Mutating a minibinder against bacterial RNA polymerase sigma-70 factor

The target was bacterial RNA polymerase sigma-70 factor, represented by this sequence: MTARIEKNHRQNMETVAYGLLDKISEGNQAAFKTLFFDWQPRIYRFIWLRVCNTEIAEDLVQETFFRLWKIRRQLPDSSNFTAFIFQIAHNLVIDWARKNKVQNRSLREMQLSEKSSHPASADTETDELETAISKCISTLPSRMQKAFILHRFENLTYKQIAKVMGISHKTVEKQISEALKRLRSELKKLDFL

The starting minibinder was: MDDKDLIETLLKMFEIIIEIAKESGESKGRIKRLIRKYLKKLSNKTKLTKKEREELAEKFFNR

Structure prediction before any mutation:
Amino acid sequence: MTARIEKNHRQNMETVAYGLLDKISEGNQAAFKTLFFDWQPRIYRFIWLRVCNTEIAEDLVQETFFRLWKIRRQLPDSSNFTAFIFQIAHNLVIDWARKNKVQNRSLREMQLSEKSSHPASADTETDELETAISKCISTLPSRMQKAFILHRFENLTYKQIAKVMGISHKTVEKQISEALKRLRSELKKLDFL
Amino acid sequence: MDDKDLIETLLKMFEIIIEIAKESGESKGRIKRLIRKYLKKLSNKTKLTKKEREELAEKFFNR
Repeated sequence: MTARIEKNHRQNMETVAYGLLDKISEGNQAAFKTLFFDWQPRIYRFIWLRVCNTEIAEDLVQETFFRLWKIRRQLPDSSNFTAFIFQIAHNLVIDWARKNKVQNRSLREMQLSEKSSHPASADTETDELETAISKCISTLPSRMQKAFILHRFENLTYKQIAKVMGISHKTVEKQISEALKRLRSELKKLDFL
Repeated sequence: MDDKDLIETLLKMFEIIIEIAKESGESKGRIKRLIRKYLKKLSNKTKLTKKEREELAEKFFNR
């Protein structure tokens, strides 16, 4: 049990099984199910940390894999797949955020007023931490969100993130350092430290 | 997501909190309290055995 948990933490972030993408490009549904089960938890976590809503995250995960299947004849090499699938998910989060800002402007104003005036609701303390971290992440610039999540939750190195995002690794380092500074400030305000 | 994926995500969140607490100069006693608090809440959300909780606590204390 413990070795399995450690293995999941440290080793499975970047590999696509040999030949799997070729089989998928040919329409092989069993190969696609294998990819879905391997990648769905990673894509779900990436999206959920940014939208902080289980139902929306589930919908966007389904849309991510639907788009992946639709373009299966144009999939990249295994070495570029991580960049490819997280870019699809990232674009869906951006599109959702744009639509959500327009539709939920007055609700957000109402939530800010109520938040300043009442205590924490009936969530468990673990739910409060998850929500606090996700909300702090969701306030970061979209590029910073992507870099931070890929580094801290998906275990990519700065160099790998730089390749995924098409920027310098010095810029990645700055993005992650700034994200941590903002998280520290917010968690201190909320008394989680 | 299944229990294993949830546990992994929560553990990464705990790593972030503990890292920030250490960098902010919090005492070792306070860091131990944070670790115990969050591991207990993890047990409430997932079905960890006592042995699994103890193994995770050792990892957090040794980091």

All structures and binding outcomes here were computed, and none should be taken as an experimental measurement.

Trial 1 tested E15K+K59E. With these mutations, the predicted complex stayed about as stable as before. Binder E15 had only grazed target R152, while K59 had rested against target T2 and formed a salt bridge with E6. Neither replacement held a steady contact, suggesting that these interactions mattered little. The starting design remained the parent, the best design so far.

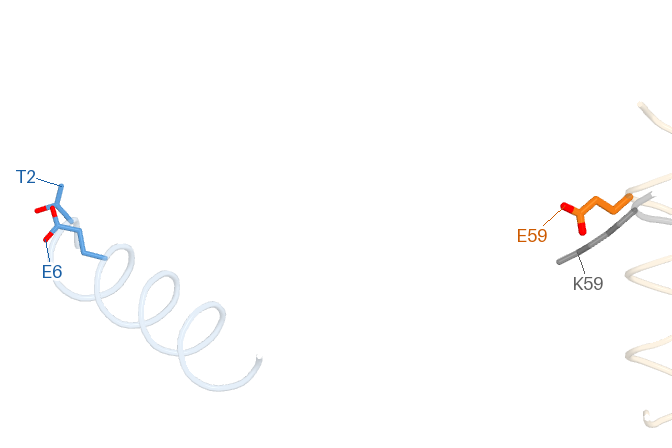
K59E beside target T2 and E6, with the old side chain gray, the new one orange and target residues blue. Only one of the repeated predictions is pictured each time, with dashes for its possible hydrogen bonds; the text goes by what most predictions agree on, which may be fewer bonds.

Trial 2 concerned K4E+L10R, and predicted binding was much like the parent's. Binder E4 gained contact with target R4. L10 had packed against target T126 and E130, whereas R10 only brushed E130, so opposite charges alone did not ensure a salt bridge. The parent was kept.

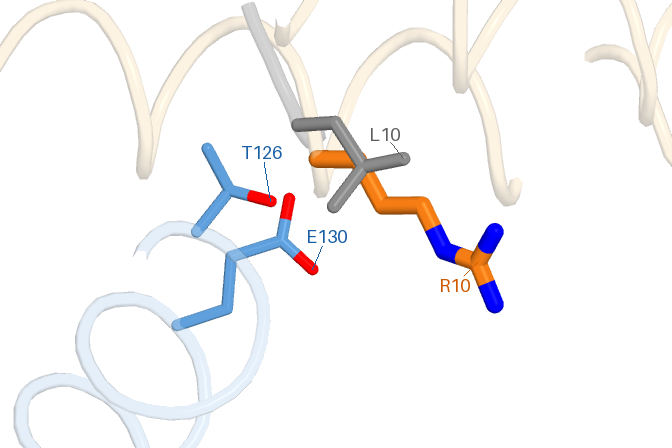
L10R beside target T126 and E130.

Once K4Y+K59Q was made in trial 3, the binder was expected to grip about as tightly as the parent. Position 4 had no steady contact before or after, and Q59 gave up target T2 and E6. That salt bridge again looked dispensable, and the parent stood.

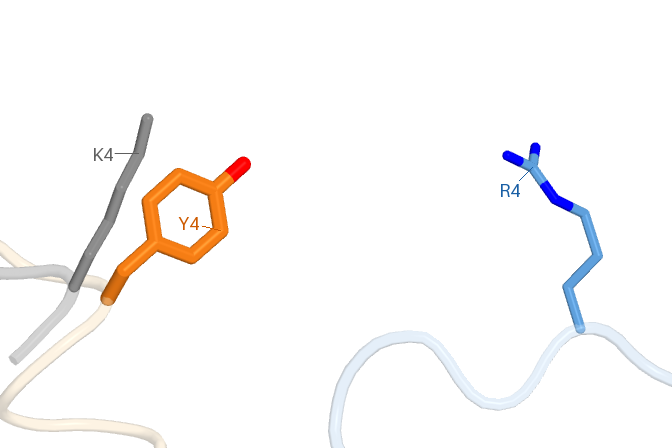
K4Y near target R4.

Trial 4 tested D5Q+L10K. Owing to these mutations, the modelled complex strengthened. Binder Q5 stayed against target P41 and added a hydrogen bond to its backbone, which an amide can donate and a charged aspartate cannot. K10 lost leucine's contact with target T126 but formed a salt bridge with E130, taking over from binder K45. Either change could have helped, and both entered the new parent.

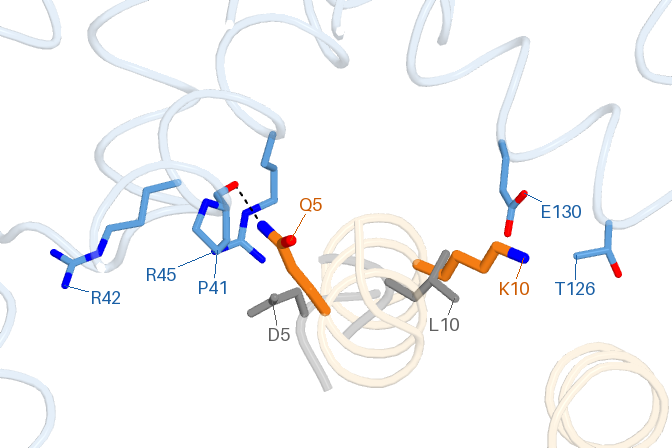
D5Q+L10K with target P41, R45, T126 and E130.

As for I17Y+K41Y in trial 5, the binder was predicted to bind more tightly. I17 had touched target L129 and I133. Y17 lay against target L129, L187 and F192 and hydrogen-bonded to the F192 backbone. K41 had touched target T126, while Y41 also reached D123 and D127 and hydrogen-bonded to D127 and E130. Tyrosine's broad ring and polar tip plausibly suited both sites. This variant became the parent.

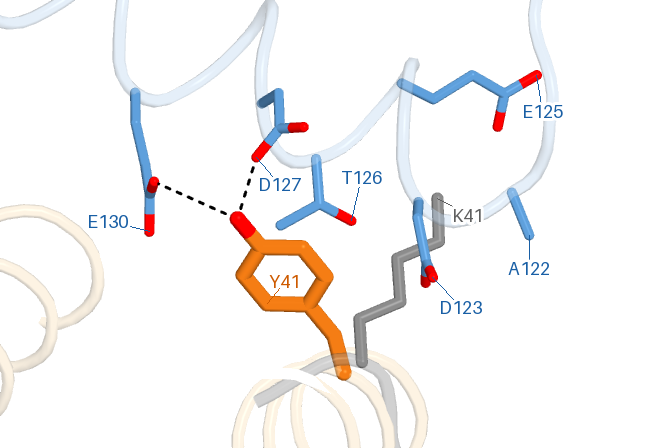
K41Y among target D123, T126, D127 and E130.

Once K10L+K45D was made in trial 6, the computed grip was far looser than the parent's. Binder L10 still touched target E130 but could not form the salt bridge, and the pose shifted. Position 45 had no steady contact either way, although an aspartate may have been repelled by the acidic target surface nearby. Neither mutation was kept.

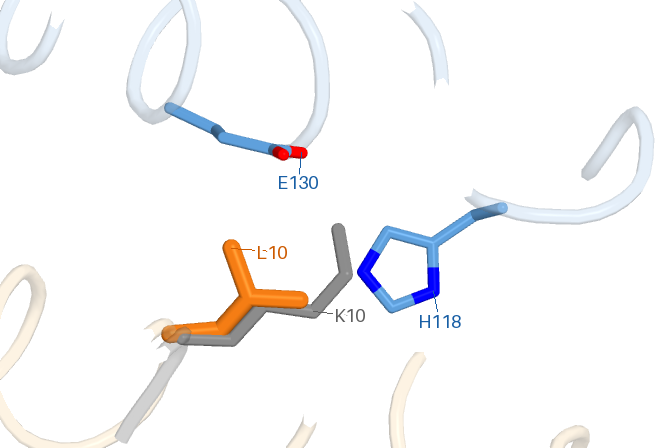
K10L with target H118 and E130.

Trial 7 tested K10G+I16R. Owing to this pair, the predicted complex weakened greatly, and the binder could not be placed reliably. In the parent, K10 had paired with target E130, and I16 had nestled against target F148, R152 and F153. Glycine tends to destabilize helices, and arginine probably fitted poorly in an aromatic patch beside another arginine. The pair was discarded.

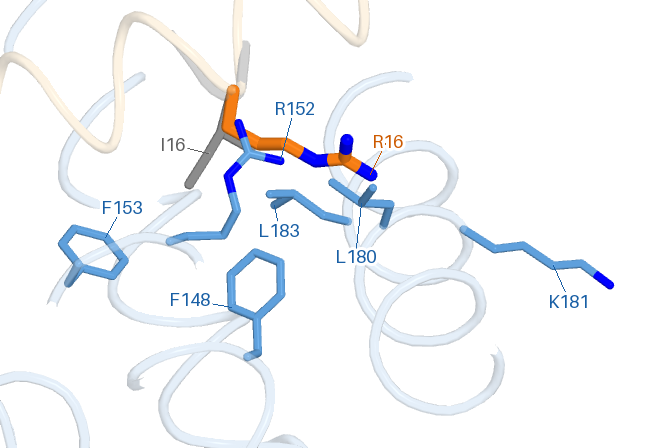
I16R laid onto the parent's pose, near target F148, R152 and F153.

Trial 8 concerned K12L+Y17T, and predicted binding was looser. Binder L12 kept contact with target F153 but lost lysine's hydrogen bond to N155. The short T17 reached only target L187, giving up L129 and F192, including the backbone hydrogen bond. The pose shifted too. Lost packing and hydrogen bonding could both have contributed, and the parent was retained.

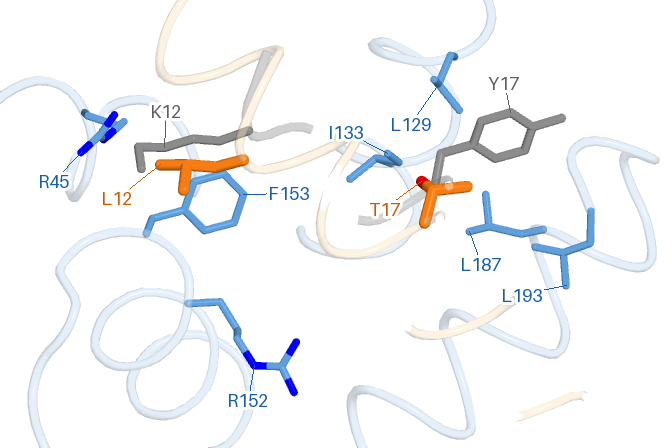
K12L+Y17T with target L129, F153 and L187.

Once Q5D+I16Y+Y41I was made in trial 9, the binder was expected to grip far more loosely. No trustworthy pose emerged, so the new contacts were unknown. The mutations removed the groups that had hydrogen-bonded to target P41, D127 and E130, and tyrosine may have been too bulky for the site at target F148 and F153. None was carried forward.

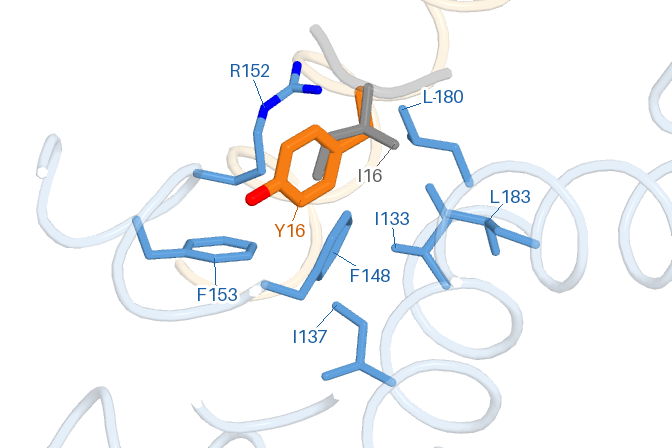
I16Y laid onto the parent's pose, near target F148, R152 and F153.

Trial 10 tested M13K+I20L+R63A. Owing to these mutations, the modelled complex strengthened. Binder K13 preserved methionine's packing against target E130, I133 and F153 and added a hydrogen bond to S134, a plausible benefit of a long hydrocarbon stem ending in an amine. L20 kept target L183, R184 and L193 but lost L180 and L187, while position 63 never engaged the target. No mutation was isolated, and all three entered the new parent.

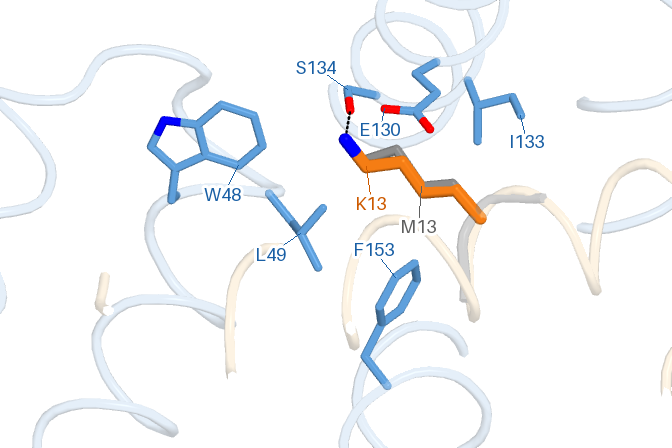
M13K among target E130, I133, S134 and F153.

As for K37R+Y38Q in trial 11, the binder was predicted to bind more loosely. R37 preserved the salt bridge to target E125. Y38 had leaned on target T126 and hydrogen-bonded to E130, whereas Q38 scarcely reached T126. Losing the tyrosine seemed the likelier cause, and the parent stood.

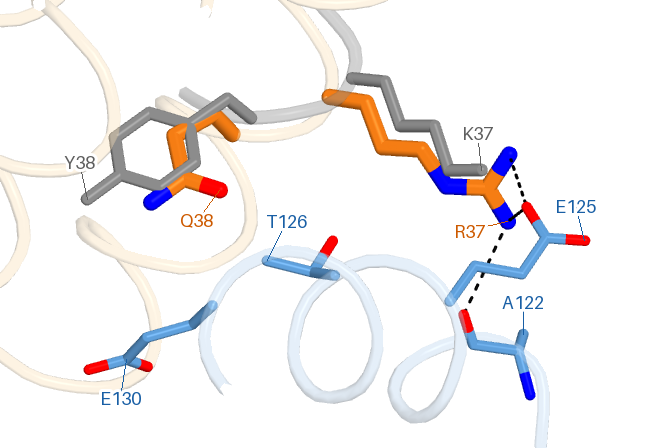
K37R+Y38Q with target E125, T126 and E130.

Once A21L+N44R was made in trial 12, the computed grip was about as tight as the parent's. Both positions had only skimmed the target. Now L21 packed against target L193 and R44 formed a salt bridge with target D123, while binder E52 lost its hydrogen bond to the backbone of target M1. The added contacts brought no clear advantage, and the parent was kept.

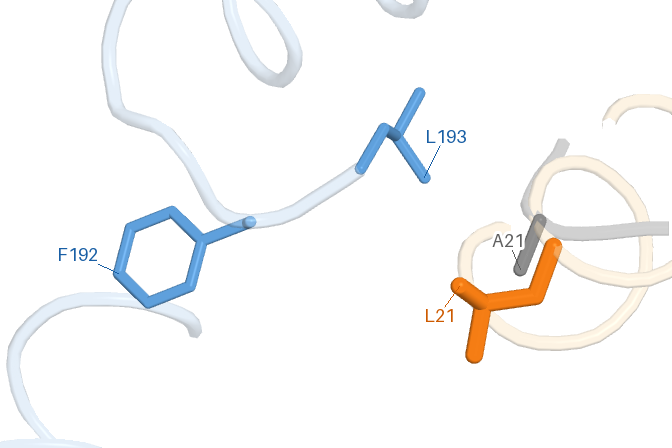
A21L beside target F192 and L193.

Trial 13 tested K13L+Y17K+K59R. Owing to these mutations, the predicted complex weakened sharply, leaving no dependable pose. L13 could not reproduce lysine's hydrogen bond to target S134, and K17 put a charge where tyrosine had met the hydrophobic target residues L129, F192 and L193. These seemed likelier causes than the change at position 59, which had tolerated substitution. The variant was dropped.

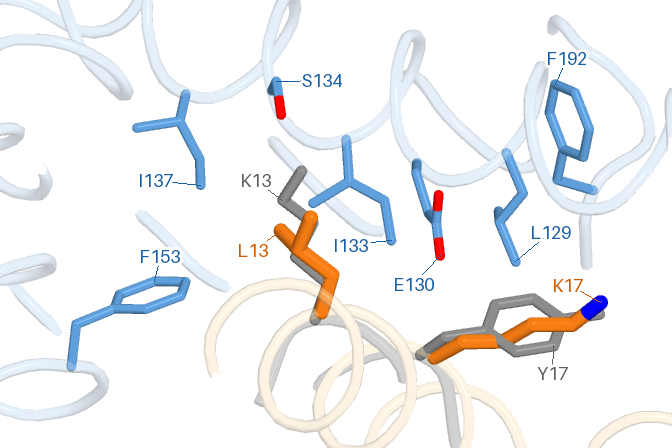
K13L+Y17K with target L129, I133, S134 and F192.

Trial 14 concerned L11I+K59R, and predicted binding resembled the parent's. Binder position 11 had no steady contact in either form. R59 lost the salt bridge to target E6, and binder E52 let go of target M1. This suggested that the binder's third helix contributed little at the interface. The parent was unchanged.

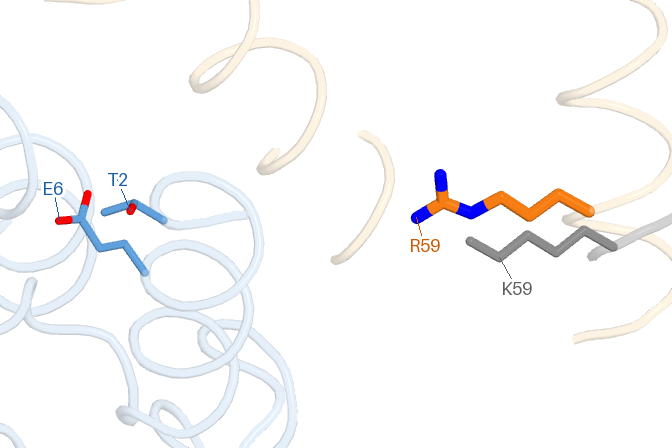
K59R near target T2 and E6.

Once K10R+S24D was made in trial 15, the binder was expected to hold on about as tightly as the parent. Unlike in trial 2, R10 formed the salt bridge with target E130. D24 turned serine's glancing contacts with target R184 and K188 into salt bridges, and binder E52 again left target M1. Exposed charge pairs often barely repay the cost of shedding water, which may explain the lack of gain. The parent stayed.

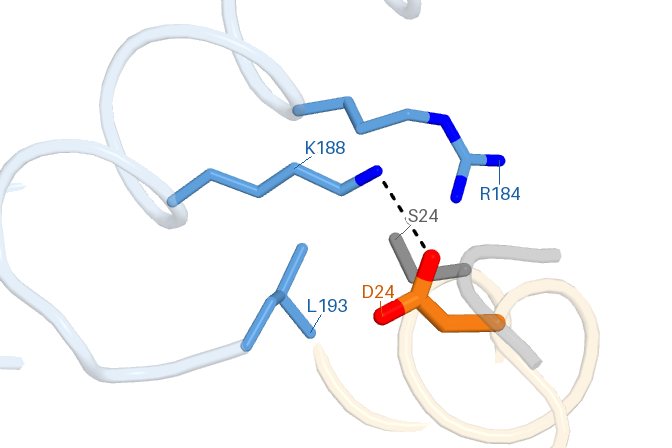
S24D beside target R184, K188 and L193.

Trial 16 tested E8R+K13N. Owing to this pair, the modelled complex weakened greatly. Binder E8 had touched target I5 and formed a salt bridge with R45, but R8 held neither and may have been repelled by R45. N13 still hydrogen-bonded to target S134 and touched I133, yet lost E130 and F153. Binder T9 also lost packing against target R45 and F153. Keeping the S134 bond was not enough, and the pair was rejected.

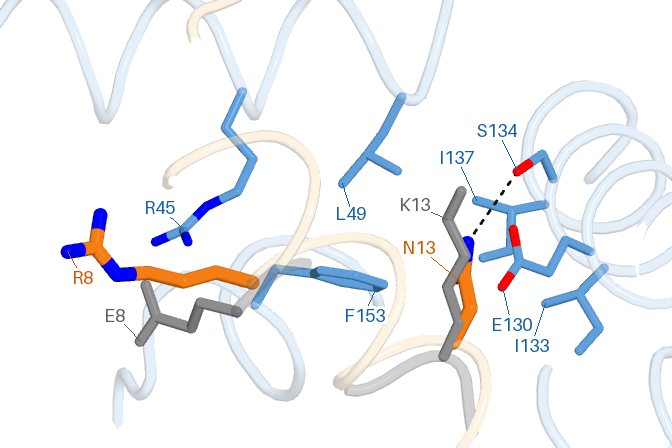
E8R+K13N with target R45, E130, I133, S134 and F153.

As for Q5E+K47D in trial 17, the binder was predicted to bind much like the parent. E5 stayed against target P41 and exchanged the backbone hydrogen bond for a salt bridge with target R45, perhaps an even trade. D47, in a binder loop, lost only a faint contact with target M1. The parent was retained.

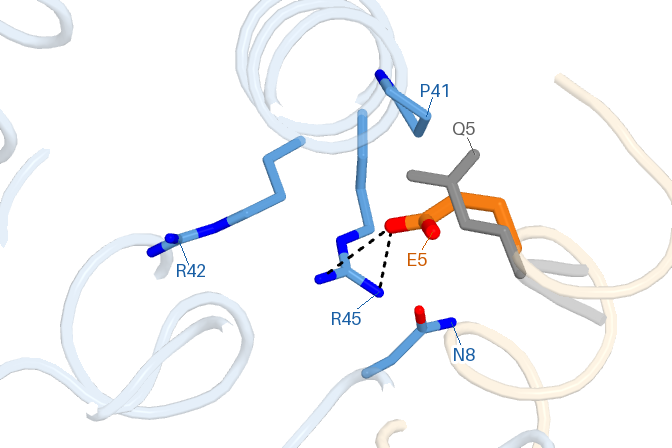
Q5E beside target P41, R42 and R45.

Once I16V+L20F was made in trial 18, the computed grip was looser than the parent's. The smaller V16 barely reached target F148 and R152 and lost F153. F20 added target L180 and L187 to leucine's contacts, while binder E52 parted from target M1. An underfilled site at position 16 was a plausible cause, though crowding by F20 could not be excluded. Neither mutation was kept.

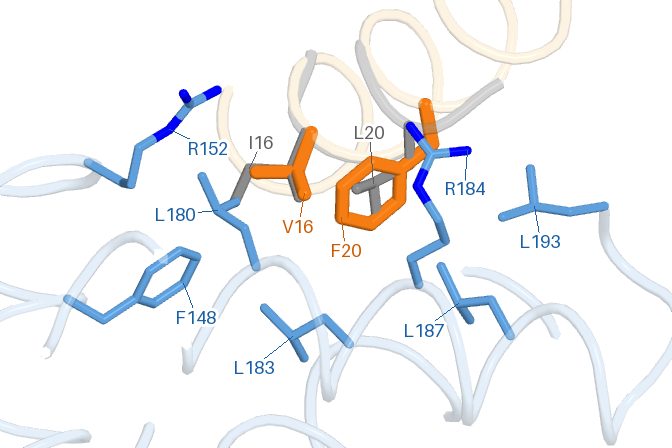
I16V+L20F with target F148, R152, L180, L183 and L187.

The best design came from trial 10 and carried D5Q+L10K+M13K+I17Y+I20L+K41Y+R63A. It was predicted to bind far better than the starting design, with a confidently modelled interface.

Its sequence was: MDDKQLIETKLKKFEIYIELAKESGESKGRIKRLIRKYLKYLSNKTKLTKKEREELAEKFFNA

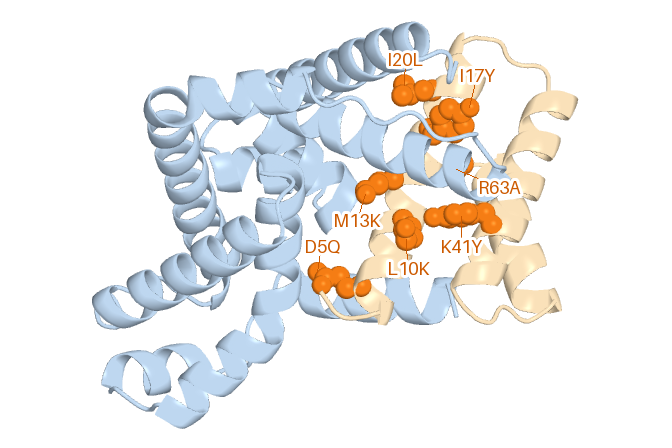
The whole final complex, with the target pale blue, the binder pale orange and the mutated side chains as orange spheres.

The predictions favored an interface carried by the binder's first helix, with hydrophobic side chains of fitting size: I16 against target F148 and F153, Y17 against target L129 and F192, and L20 against target L183 and L193. They also favored side chains that both packed and hydrogen-bonded, namely Q5 at target P41, K13 at target S134, Y17 at the target F192 backbone, and the second helix's Y38 and Y41 along target D123 to E130. Complementary charges completed the pattern, with binder E8 facing target R45 and a positive residue at position 10 facing target E130.

Because mutations came in groups, individual roles remained inferences. The predictions argued against shrinking, enlarging or charging position 16, putting a small or charged residue at 17, shortening K13, reversing the charge of E8, removing the charge at 10, or giving up Y38 or Y41. Changes at peripheral binder positions 4, 21, 24, 44, 47 and 59 made little predicted difference, even when they added salt bridges.